A binder to this site on a putative restriction endonuclease domain-containing protein from Nocardioidaceae faces a mixed surface. Aromatic and aliphatic side chains from helices and strands lie among acidic and basic ones, so a nanobody has to cover nonpolar surface without stranding charged groups away from water or a hydrogen-bonding partner.

Target sequence: MSLAEFETLPDTLHAEWVNGEVIVSPPGEIPHQATGSRILVLLANTFPDLTVIAEGGIRTGMSRRIPDVLVLRAEEKGQWAEQPPLIVVEVLSPSTRSEDLFRKPEEYRVAGVEQYWIVDRELRSLTVLSNAETGWDVTLELHDSDPVGSVLVEGYGSVRIDLHKIL

Starting nanobody (VHH): EVQLQASGGGLVQAGGSLRLSCAASRSDLSFIASGWYRQAPGKQRELVASILGTVNKYYPDSVKGRFAISRDNAENTVYLQMNSLKPEDTAVYYCNTRDGLIRQFWGQGTQVTVSS

All structures and outcomes here are computational predictions, untested by experiment. Residues are numbered sequentially along each chain, not by an antibody scheme. Each step is compared with the parent sequence, the best design up to that point.

In the starting model, the binder's CDR2 lies against target I118 and T127 and hydrogen bonds to target R97, D120, S125 and E141. CDR3 covers the target helix bearing F102 and the segment around W136, which CDR1 also touches.

The first step, G53R/L101Y, is predicted to be strongly deleterious. In the parent sequence, binder G53 grazes target V138 and E141, while binder L101 rests on target R109, T134 and G135. The variant cannot be placed reliably on the target, so its contacts are unknown. Either larger side chain might crowd the interface.

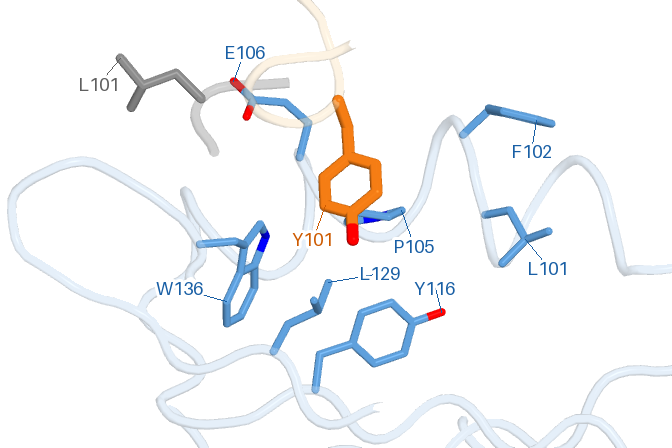
Binder L101Y overlaid on the parent pose near target P105, E106 and W136, with the old side chain gray, the new one orange and target residues blue. Each close-up shows one of several predicted models, with close polar atoms joined by dashes; the discussion ignores those that don't recur across predictions.

With T54S, predicted binding is sharply reduced. Serine keeps the backbone and side-chain hydrogen bonds that threonine makes to target E141, but the binder shifts: its L101 leaves target R109, and its R98 gains a hydrogen bond to the backbone of target F102. The local contacts do not explain so large a loss; threonine's branching methyl group may help hold CDR2 in shape.

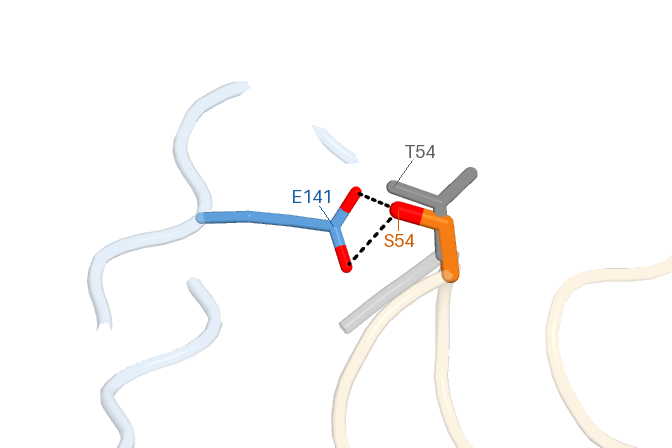
Binder T54S beside target E141.

The pair Y58Q/L101A reduces predicted binding. Glutamine retains the tyrosine's contact with target R97 and adds target L101, whereas alanine only skims the surface that binder L101 covered. Binder S50 and N56 gain packing contacts, but binder L52 loses target I118 and binder R98 loses target F102. Lost nonpolar packing is a plausible cause, although neither change is isolated.

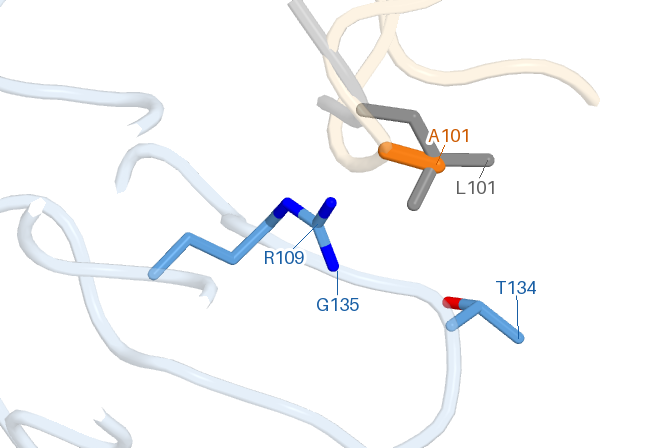
Binder L101A with target R109, T134 and G135.

G100F is predicted to be highly deleterious. Binder G100, in CDR3, forms a backbone-to-backbone hydrogen bond with target W136, and the variant yields no dependable model of the complex. Glycine may permit a close approach or a loop conformation that phenylalanine cannot match.

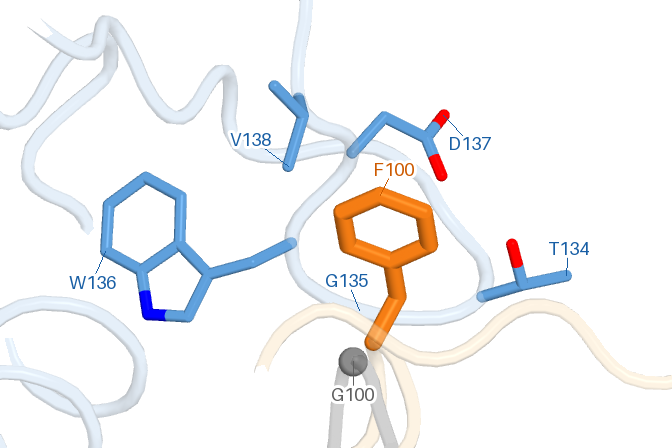
Binder G100F overlaid on the parent pose beside target residues T134 to V138.

For T54N/V55N, predicted binding is greatly reduced. Both original binder residues engage target E141, T54 by hydrogen bonding and V55 by packing. The variant's position on the target is too uncertain to interpret. As with T54S, removing beta-branched side chains may unsettle the loop.

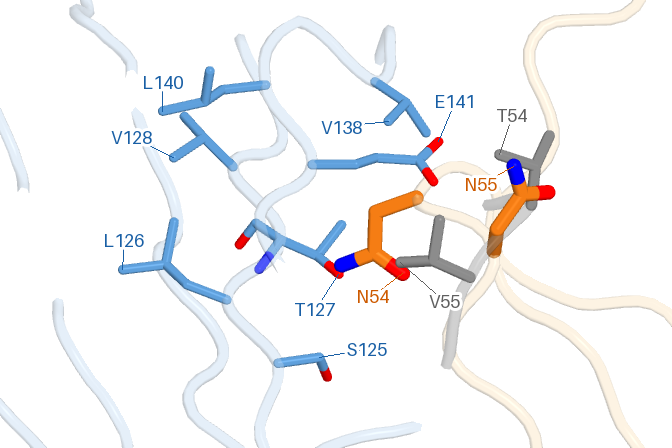
Binder T54N/V55N overlaid on the parent pose near target S125, T127 and E141.

The step Y58F/R98P is predicted to be roughly neutral. Binder F58 still lies on target R97 and also reaches target E122, while proline keeps the arginine's contact with target F102. The binder moves, bringing its Y37 and S50 onto target F102 and its L47 onto target R97, but giving up the G100 hydrogen bond and part of its L101 packing. These gains and losses may cancel. The starting design remains the parent sequence.

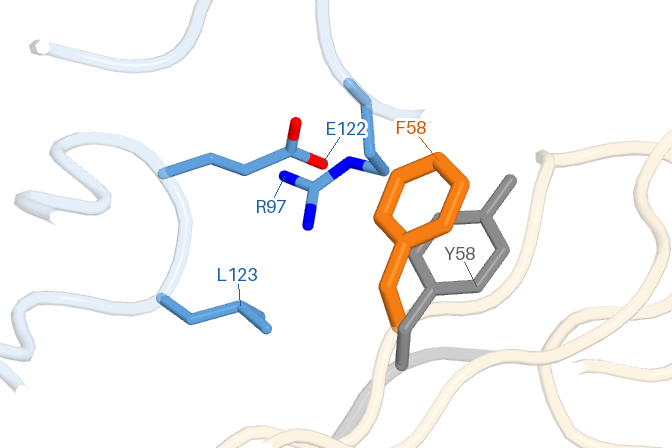
Binder Y58F with target R97, E122 and L123.

R98Y/I102V, in CDR3, improves predicted binding and becomes the parent sequence. Tyrosine takes over the arginine's contact with target F102, and valine stays on target P105 and E106 but lacks isoleucine's reach to target W136. An aromatic ring may suit the target phenylalanine better than a flexible, charged side chain does, though the gain cannot be assigned to either change.

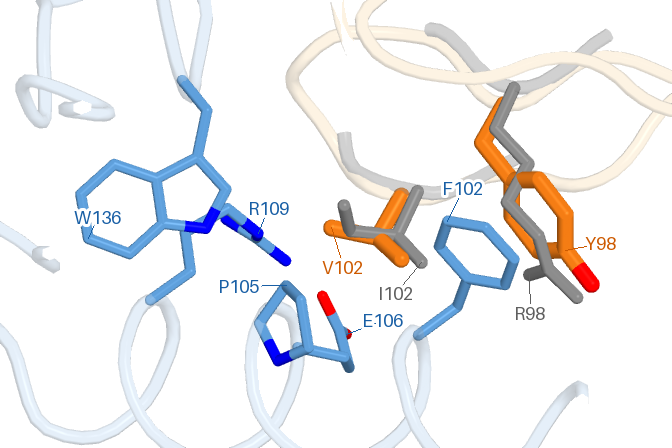
Binder R98Y/I102V with target F102, P105, E106 and W136.

S30R/I32V, in CDR1, is predicted to be deleterious. Where serine only brushes target D137, arginine forms a salt bridge with it and a hydrogen bond to target T134. However, binder I32 in the parent sequence packs against target L129, W136 and V138, and valine retains only L129. The polar gains may be too small to repay the lost hydrophobic contact, or the arginine may carry a cost of its own.

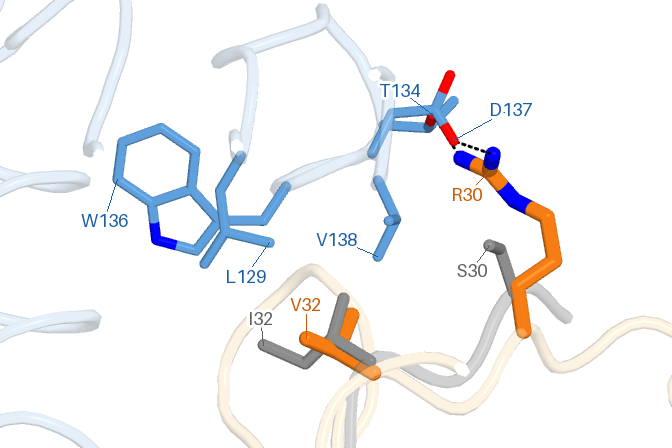
Binder S30R/I32V with target L129, T134, W136, D137 and V138.

With L101I, predicted binding is reduced. The binder's leucine spans target R109, T134 and G135, whereas isoleucine touches only R109. Because the two are isomers, shape is the likely explanation: branching nearer the backbone appears to leave the target loop out of reach.

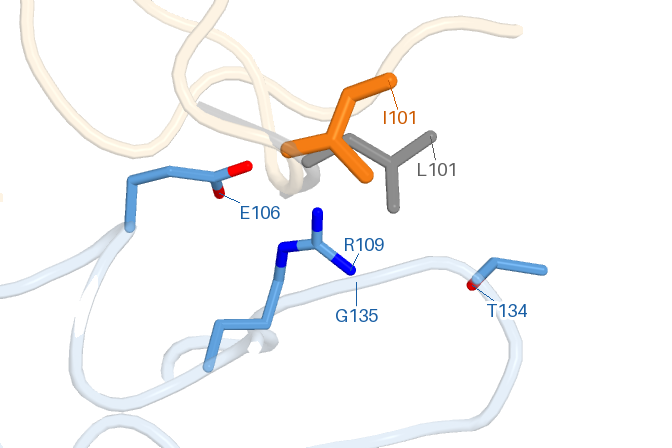
Binder L101I with target E106, R109, T134 and G135.

The change S50W is predicted to be deleterious. Binder S50, in CDR2, has no consistent target contact, and tryptophan reaches target L101 and F102. At the same time, binder N56 loses its hydrogen bonds to target R97 and D120, which suggests that the added bulk disturbs the neighboring polar network.

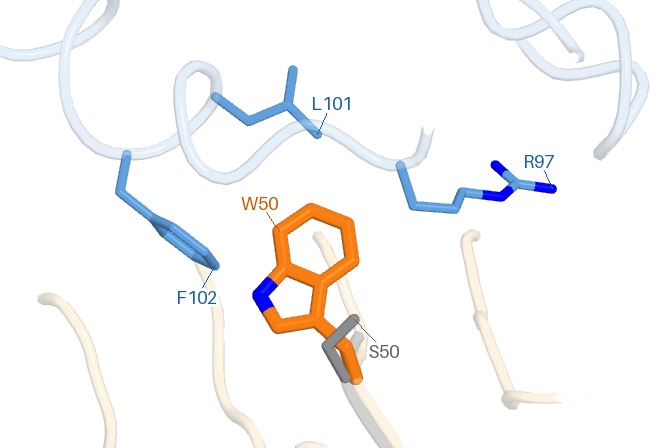
Binder S50W with target R97, L101 and F102.

At the same position, S50I strongly reduces predicted binding. Isoleucine also meets target L101 and F102, and the same binder N56 hydrogen bonds disappear, while binder K64 gains a salt bridge to target E122. Both hydrophobic replacements seem to trade valuable polar contacts for packing. The contacts do not show why the smaller one fares worse.

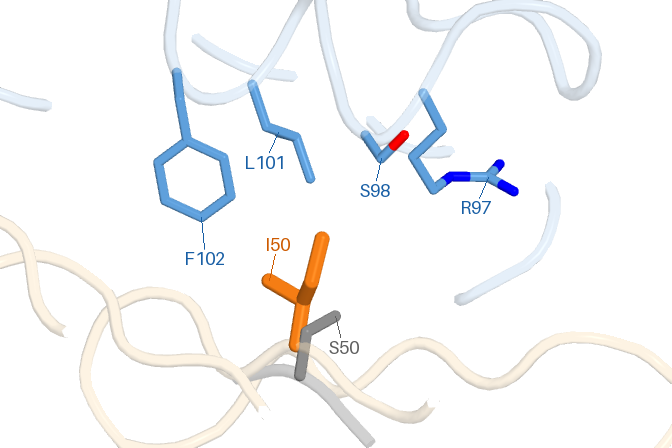
Binder S50I with target R97, S98, L101 and F102.

G53Y/N56M is predicted to be severely deleterious. Tyrosine packs against target V138 and E141, which glycine hardly reaches. Methionine lies against target S125 but makes none of the asparagine's hydrogen bonds to target R97, D120 and S125. The binder also shifts, its I32 leaving target V138 and its L101 leaving target R109. An important role for the asparagine amide would fit both this step and the S50 variants, although crowding at position 53 may contribute.

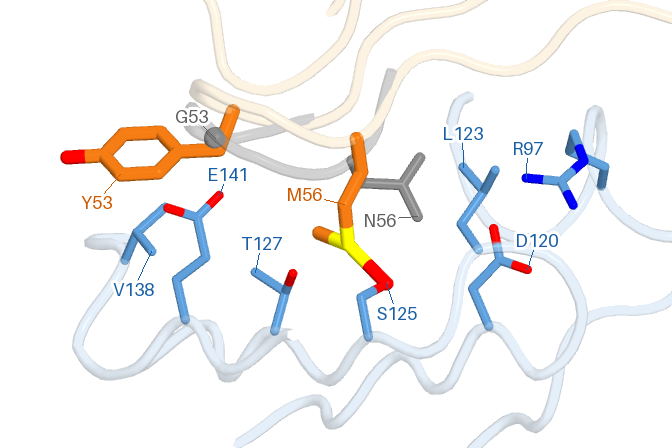
Binder G53Y/N56M with target R97, D120, S125, V138 and E141.

Under K57Q/V102G, predicted binding is reduced. Binder position 57 makes only glancing contact with target L123 as either residue. Glycine gives up the valine's packing on target P105 and E106, and binder L101 loses target R109, although binder L52 gains target L101. Uncovering the target helix may contribute to the loss, but neither change is tested alone.

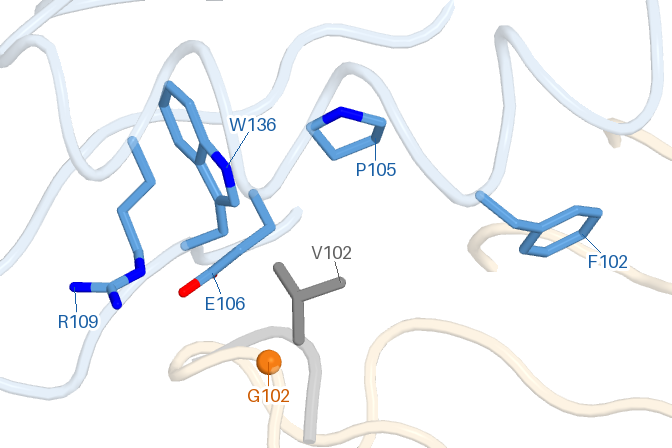
Binder V102G with target F102, P105, E106 and R109.

The combination S30N/V102Y is predicted to be beneficial and is carried forward. Asparagine turns the serine's marginal contact into hydrogen bonds with target D137 and the backbone of target W136. Tyrosine keeps the valine's contacts with target P105 and E106, adds target F102 and W136, and hydrogen bonds to the backbone of target L101. Binder L101 loses target G135. Both changes may help, the short amide matching nearby polar groups and the ring filling space between helix and strand.

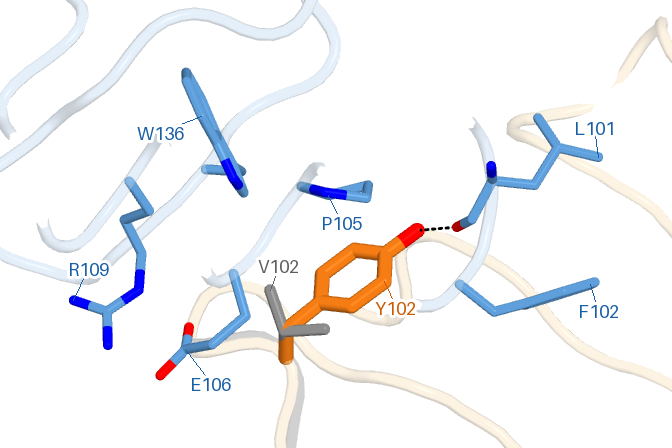
Binder V102Y with target L101, F102, P105, E106 and W136.

With A33I in CDR1, predicted binding is improved, and the variant becomes the parent sequence. Alanine scarcely reaches target F102, whereas isoleucine packs against both target L101 and F102. Binder L101 regains target G135, and binder I32 loses target V138. The S50 replacements reach this same hydrophobic patch, but position 33 does so with the binder's N56 hydrogen bonds intact, which probably explains the difference.

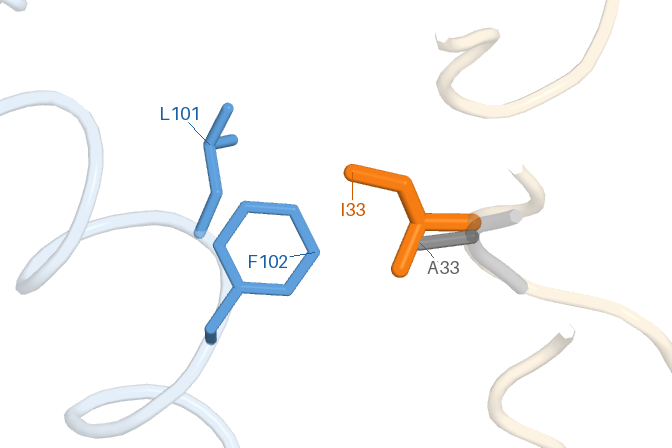
Binder A33I with target L101 and F102.

The step L52K/G100V is predicted to be strongly deleterious. In the parent sequence, binder L52 lies against target I118 and T127, and binder G100 pairs its backbone with that of target W136. No reliable arrangement emerges for the variant. Lysine may place a charge against a largely nonpolar surface, and valine, like phenylalanine before it, may not fit where glycine does; the two effects cannot be separated.

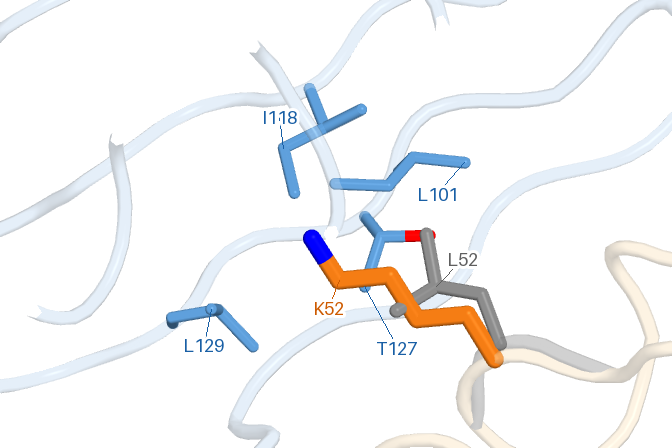
Binder L52K overlaid on the parent pose near target L101, I118, T127 and L129.

The best design overall carries S30N/A33I/R98Y/I102Y, with position 102 passing through valine on the way. Its predicted binding is greatly improved over the starting design, and its interface is modelled with confidence.

Final nanobody: EVQLQASGGGLVQAGGSLRLSCAASRSDLNFIISGWYRQAPGKQRELVASILGTVNKYYPDSVKGRFAISRDNAENTVYLQMNSLKPEDTAVYYCNTYDGLYRQFWGQGTQVTVSS

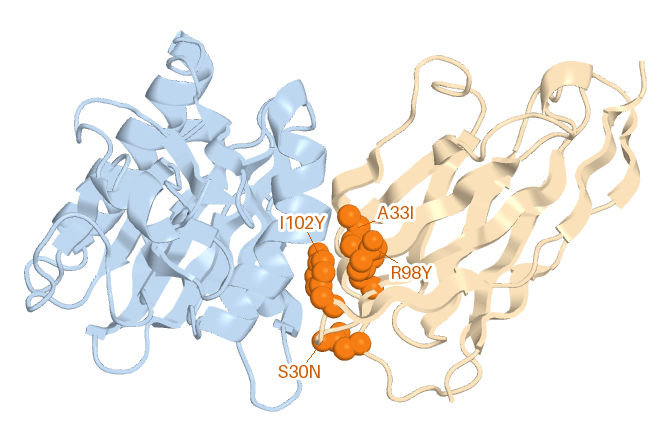
The whole final complex, with the target pale blue, the binder pale orange and the side chains that differ from the start as orange spheres.

The predictions favor a binder that covers target L101, F102, P105 and W136 with hydrophobic and aromatic side chains: isoleucine at binder positions 32 and 33 and tyrosine at 98 and 102. Leucine appears to suit binder position 52, against target I118 and T127, and position 101, against target T134 and G135. Around this packing, the favored polar partners are short and neutral, with binder N30 at target D137, binder T54 at target E141, and binder N56 among target R97, D120 and S125. Glycine at binder position 100 preserves the backbone pairing with target W136. Of the retained changes, only A33I is tested alone.

The predictions disfavor bulk at binder positions 50 and 100, and possibly 53, as well as replacing T54 or stripping the side chains at 101 and 102. At this site, an added contact is unlikely to improve predicted binding if it costs the CDR2 hydrogen bonds.